Substitutions in a minibinder against a Sphingomonas heme oxygenase

The target was heme oxygenase from Sphingomonas.

Target sequence: MVVEPRPSETLRARLRAATADDHTRVDELAGRFNLGEHAGYTGFLVAQMRVLPAIEARLMEGPHPPRWEERGRAAALASDLAALGVSSPRPVPILALDTPAERIGAAYVLEGSRLGAAVQSRFVTRSQPEAPRAFLDHGAGQSFWPEFLCWLETQPQETSDLAGMIAGSRATFAAFAHAFET

Starting binder sequence: MKLSEEKKDKFADMIIEVFGAGKSFFRLPEYDKEELVKKLQKRFDLSDEEIEELRQFLEELGLEDSQ

Predicted structure:
Amino acid sequence: MVVEPRPSETLRARLRAATADDHTRVDELAGRFNLGEHAGYTGFLVAQMRVLPAIEARLMEGPHPPRWEERGRAAALASDLAALGVSSPRPVPILALDTPAERIGAAYVLEGSRLGAAVQSRFVTRSQPEAPRAFLDHGAGQSFWPEFLCWLETQPQETSDLAGMIAGSRATFAAFAHAFET
Amino acid sequence: MKLSEEKKDKFADMIIEVFGAGKSFFRLPEYDKEELVKKLQKRFDLSDEEIEELRQFLEELGLEDSQ
Repeated sequence: MVVEPRPSETLRARLRAATADDHTRVDELAGRFNLGEHAGYTGFLVAQMRVLPAIEARLMEGPHPPRWEERGRAAALASDLAALGVSSPRPVPILALDTPAERIGAAYVLEGSRLGAAVQSRFVTRSQPEAPRAFLDHGAGQSFWPEFLCWLETQPQETSDLAGMIAGSRATFAAFAHAFET
Repeated sequence: MKLSEEKKDKFADMIIEVFGAGKSFFRLPEYDKEELVKKLQKRFDLSDEEIEELRQFLEELGLEDSQ
């Protein structure tokens, strides 16, 4: 009797399972910001600015998902903060992301946030029609997340590669948690 | 079928009501499309037509079914 092969877990599924507690923590901290009000929305974008440009700069070394030149959101975020009259905040210290696997793990966190940003944009549009939304609207109508996931599954999948991706994802969540907390 | 902007806003509000506006930023990629459909269907008692419209909205956001 031939036993059916077990379905293999995707890298996405393994990353999701390994970082569930980190997600919960960052969600709780992000939940403190009332995006329906100017101060809460501005504070949310300030926290993003303390982390996202530094992470994107580290990701320049690669490996790069498809359409990498189109994925960066730091410029859109800076434009929004300038329109809100906010000067550049001090960055949060982040882990080095020294390996390709760690950088892939960081990219996973950044790219996954696009879906929530699209939902947030609709909410902010109605609650604060005058608010700048270039950051939240970045990549709207594009397939950036599904394309990232397809690309993710083509990456090296040895035990050390997965460990690196988990470490990079956790470091990225921790940076956002720190930014939302302080 | 093309979703009106009003219906897209309705579904976005349902997501925000369940998760909170700030929480939704990181949380959505944790769900497969059908997982989130079931969660919202149960919470909001959606009709069959609304369920299909919700699926379309989530697909346009980039949610996919897991493997």

All the structures and binding outcomes described here came from computation, and none was measured.

The first step was E64D, in a loop near the binder's C-terminus. Think of it as a neutral substitution for predicted binding. The glutamate had rested against the target's P146, while the shorter aspartate, with the same charge, hardly reached it. That contact apparently mattered little, and the starting design remained the reference, the best design so far.

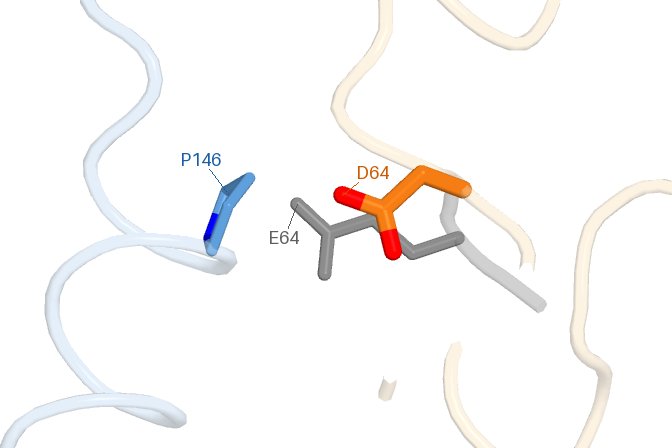
E64D near the target's P146, with the old side chain in gray, the new one in orange and target residues in blue. These views use one predicted model apiece and draw its polar contacts as dashes; a bond that most other predictions lack is treated as absent in the text.

Next came L28R, in the binder's second helix. Per the model, binding moved downward relative to the reference. The leucine had lain across the target's L115, G116 and V119, a nonpolar patch, whereas the arginine left that patch and only grazed the target's H23. The binder's F25 and L61 picked up contacts with the patch, but its E30 lost hold of H23 and its F26 lost the target's V109. A long, charged side chain was probably a poor match for this greasy surface, so leucine stayed.

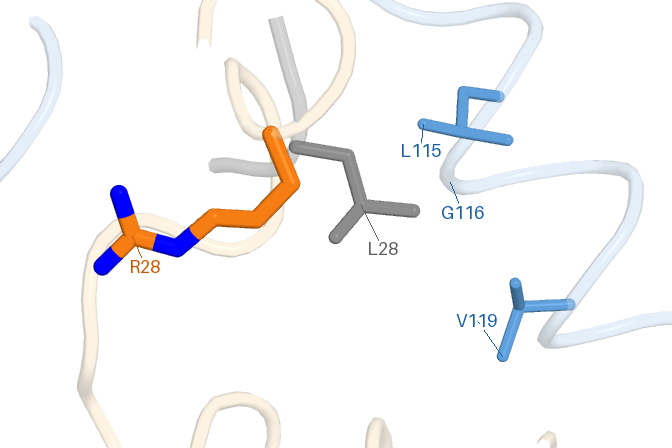
L28R with the target's L115, G116 and V119.

With F26Q, also in the second helix, the complex was predicted to be less stable. The phenylalanine had sat in a largely hydrophobic pocket formed by the target's V26, V109, S113, F176 and F180. Glutamine gave up those contacts, touching the target's F173 instead and making a backbone hydrogen bond with its D27. The binder's neighboring F25 also slipped away from the target's A117 and F135. The new contacts seemingly did not make up for the lost packing, and the substitution was dropped.

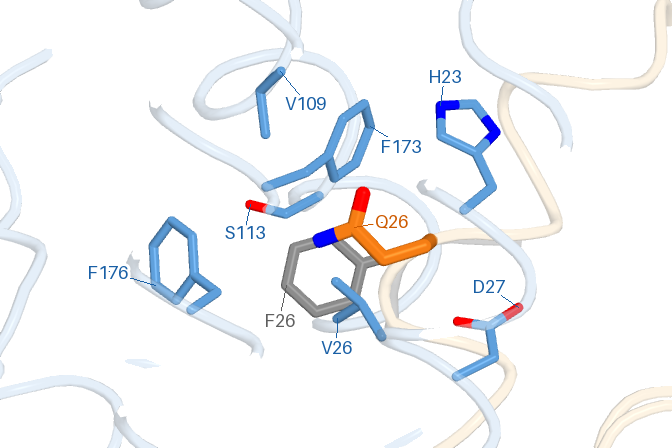
F26Q among target residues including V26, D27, V109, S113, F173 and F176.

With R27K, one position along, the modelled binder performed like the reference. The arginine had leaned on the target's D27 and formed a salt bridge with it. Lysine traded this for a hydrogen bond to the target's T24 and a backbone hydrogen bond with D27. One set of polar contacts appeared to be about as good as the other, and arginine was retained.

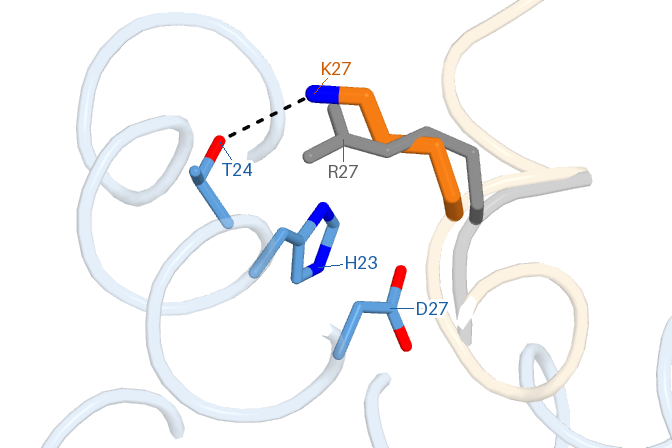
R27K beside the target's H23, T24 and D27.

The following step combined E5L and D9Q in the binder's first helix. Against the reference, this variant lost heavily on predicted affinity. E5 had formed a salt bridge with the target's R122, and D9 had paired with both R122 and R126. The variant could not be placed on the target with confidence, so its contacts could not be read. Removing negative charge opposite these arginines was a plausible cause, though neither substitution could be blamed individually. Both were discarded.

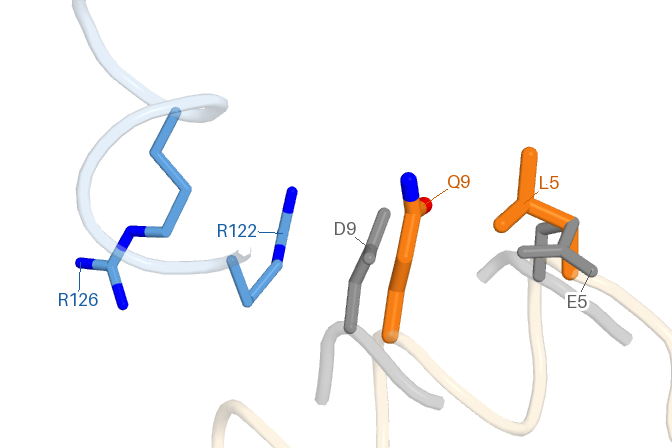
E5L and D9Q with the target's R122 and R126.

Then came E30Y, at the end of the binder's second helix. Think of this one as an upgrade to predicted binding. The glutamate had lain against the target's R16 and H23, with a backbone hydrogen bond to R16 and a hydrogen bond to H23. Tyrosine kept everything except the bond to H23. An aromatic ring offers a broad face to arginine and histidine side chains, which may have outweighed the lost bond. The E30Y design became the reference.

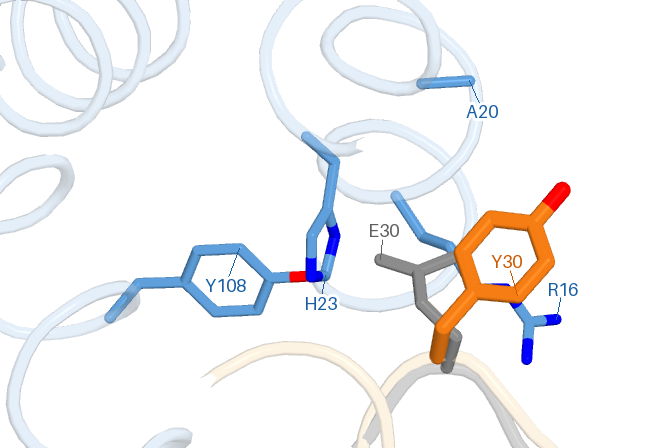
E30Y with the target's R16, A20, H23 and Y108.

After S24L, in the same helix, computed binding moved upward. The serine had only brushed the target's G116 and Q120, while leucine reached V119 and settled against it. The binder's K23 also regained a salt bridge with the target's E28, and its L28 regained contact with G116. The benefit could have come from the added nonpolar contact or from these nearby adjustments in this particular design. S24L was carried forward alongside E30Y.

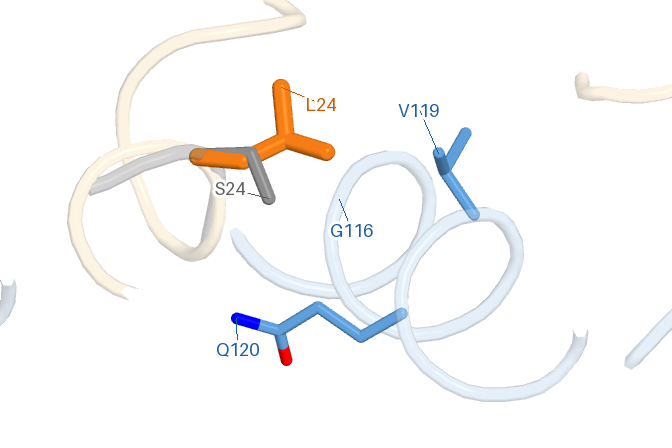
S24L facing the target's G116, V119 and Q120.

With F26T in the binder, the complex was expected to be about as stable as before. In the reference, the ring had touched the target's H23, V26, V109, S113, F173, F176 and F180. Threonine kept only F173 as a packing partner, but formed side-chain and backbone hydrogen bonds with H23 and D27. The binder's F25 shifted toward the target's V26, A30 and F176, leaving A117, Q120 and F135. The extra hydrogen bonds and the repositioned ring may have supplied compensation that the glutamine variant lacked, although the two were tested on different references. Phenylalanine stayed.

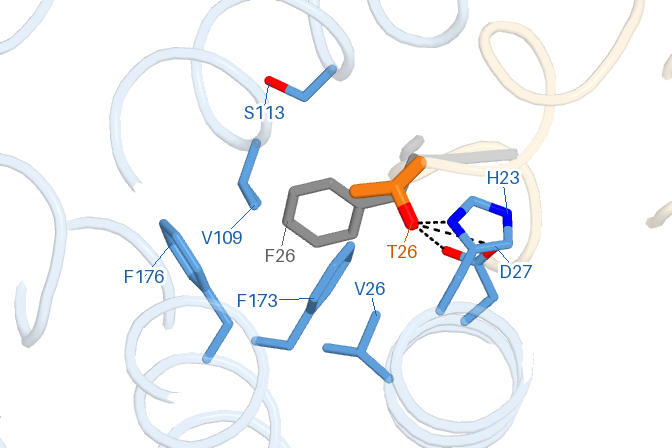
F26T among target residues including H23, V26, D27, V109, F173 and F176.

With D32E, in the loop after the second helix, the binder was predicted to match the reference. The aspartate had made a salt bridge with the target's R12, whereas the longer glutamate merely skimmed R12 and R16. The bridge seemed to contribute little, as is common for charge pairs exposed to water. The reference was unchanged.

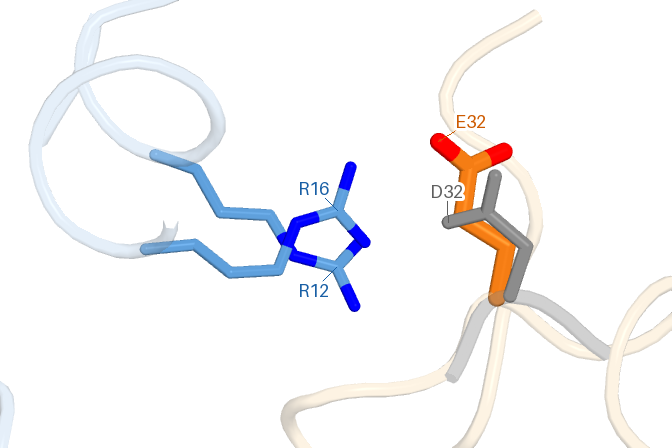
D32E near the target's R12 and R16.

The F25N variant, altered in the second helix, lost by a wide margin on predicted affinity. The phenylalanine had nestled among the target's F44, Q48, S113, A117, Q120 and F135. Asparagine still touched F44 and made a hydrogen bond to Q48, but left the rest. The binder's L24 gained contact with the target's Q120, while its F26 lost F180. A small polar side chain most likely left this pocket underfilled, with the hydrogen bond a poor replacement for a buried ring. The substitution was rejected.

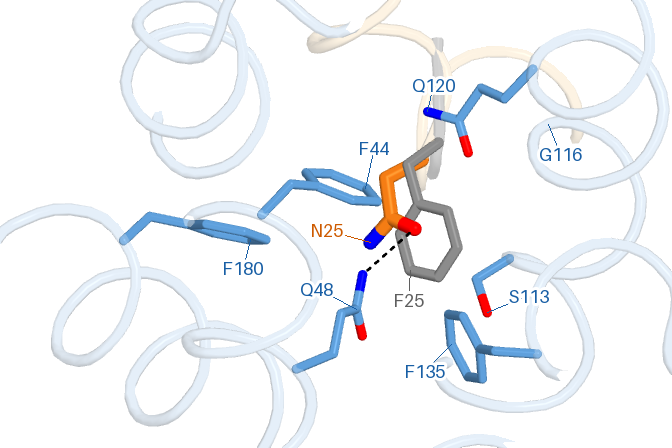
F25N among target residues including F44, Q48, S113, Q120 and F135.

The next step paired A21V, in the loop before the binder's second helix, with P29M, within that helix. Think of the pair as an upgrade in modelled binding. Valine kept the alanine's contacts with the target's L35 and F123 and its backbone hydrogen bond to Q120. Methionine preserved the proline's backbone hydrogen bond to the target's R12 and its contacts with G112 and W145, and also reached H23 and Y108.

Elsewhere, the binder's L24 added contacts with the target's G116 and Q120, its E5 gained a backbone hydrogen bond with R122, and its K8 no longer held a positive charge close to that arginine, while its F26 stopped packing against H23. Fuller nonpolar packing was a reasonable explanation, but neither substitution was tested alone. Both entered the reference.

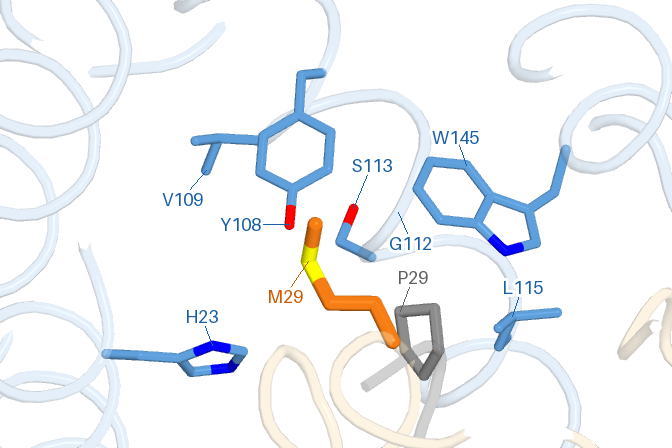
P29M among target residues including H23, Y108, G112 and W145.

After F44L, in the binder's third helix, predicted binding moved neither up nor down. Neither phenylalanine nor leucine made lasting contact with the target, which was consistent with a position outside the interface. The substitution was not kept.

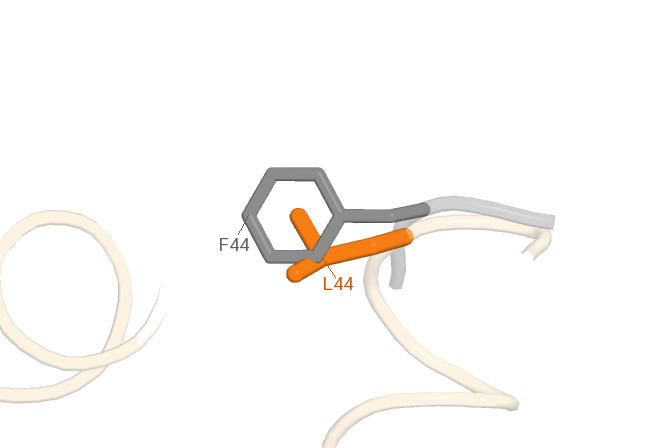
F44L in the binder, with no target residue close enough to be drawn.

With L24S, which restored the binder's original serine, the complex was predicted to be as stable as the reference. The leucine had by then been touching the target's G116, V119 and Q120, while serine only grazed G116. The binder's R27 also lost a backbone hydrogen bond with the target's D27. The contacts did not explain why leucine had helped earlier yet was dispensable here, though V21 and M29 may have reduced the need for it. Leucine remained in the reference.

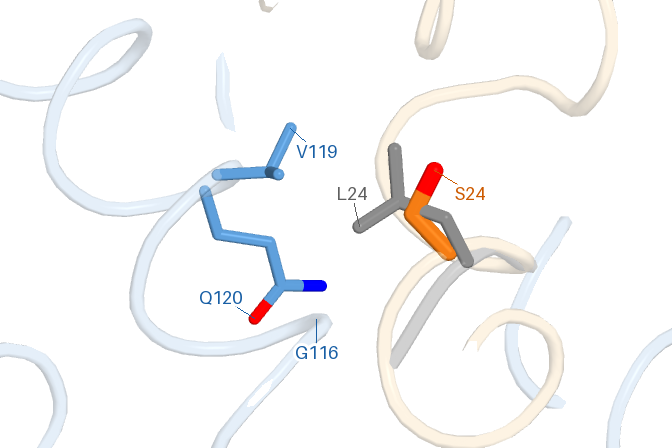
L24S facing the target's G116, V119 and Q120.

With D32G, the modelled binder again performed like the reference. Removing this loop side chain broke the salt bridge to the target's R12, and the binder's L24 lost contact with the target's Q120. Together with D32E, this suggested that the bridge was optional. Aspartate stayed.

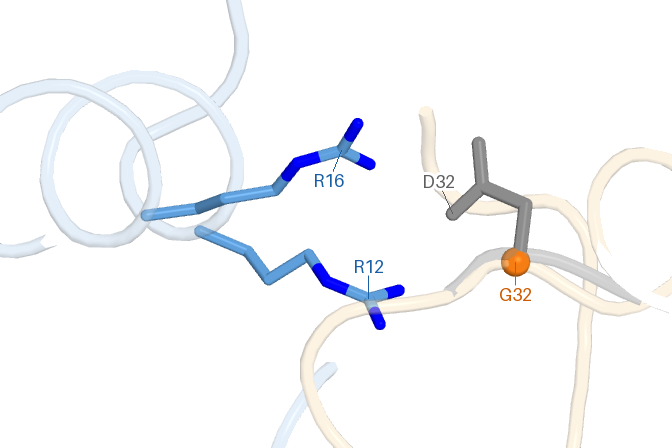
D32G near the target's R12 and R16.

R27K was then tried on the updated reference, and it tied on predicted affinity. This time lysine kept the salt bridge with the target's D27, but lost the arginine's packing and backbone hydrogen bond there, while the binder's L24 lost contact with the target's G116. As before, either basic residue seemed adequate, and arginine was retained.

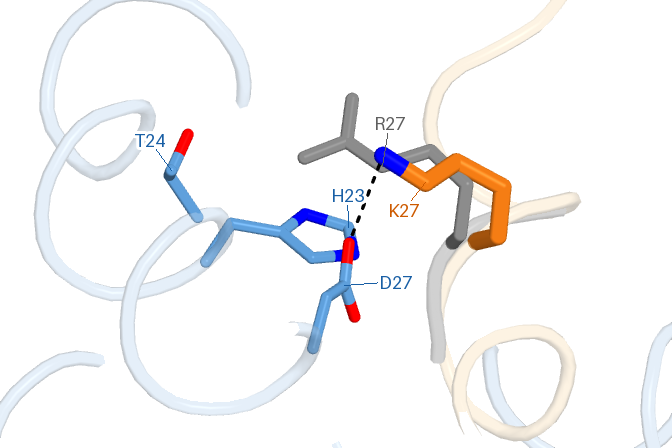
R27K beside the target's H23, T24 and D27.

The best design overall carried A21V, S24L, P29M and E30Y. It was predicted to bind far better than the starting design, with a confidently modelled interface.

Final binder sequence: MKLSEEKKDKFADMIIEVFGVGKLFFRLMYYDKEELVKKLQKRFDLSDEEIEELRQFLEELGLEDSQ

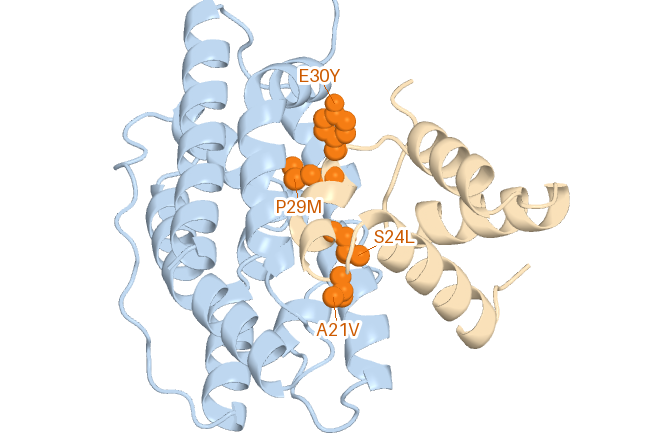
The final complex, with the target in pale blue, the binder in pale orange and the side chains that differ from the start as orange spheres.

For this target, the predictions favored a binder with a largely hydrophobic second helix. They favored a large nonpolar ring at binder position 25, in the pocket by the target's F44 and F135, and leucine at 28, over the target's L115 and G116. Phenylalanine suited position 26, although threonine served as well with a different set of contacts. Tyrosine at 30 was preferred to glutamate against the target's R16 and H23. Valine at 21 and methionine at 29 were favored as a pair, while leucine at 24 helped in only one of the two backgrounds tested.

On the first helix, the predictions favored keeping the acidic pair at binder positions 5 and 9 opposite the target's R122 and R126. Position 27 accepted arginine or lysine, and positions 32, 44 and 64 tolerated the substitutions tried. The changes to avoid, by these predictions, were asparagine at 25 and the combined loss of the acids at 5 and 9, followed by arginine at 28 and glutamine at 26.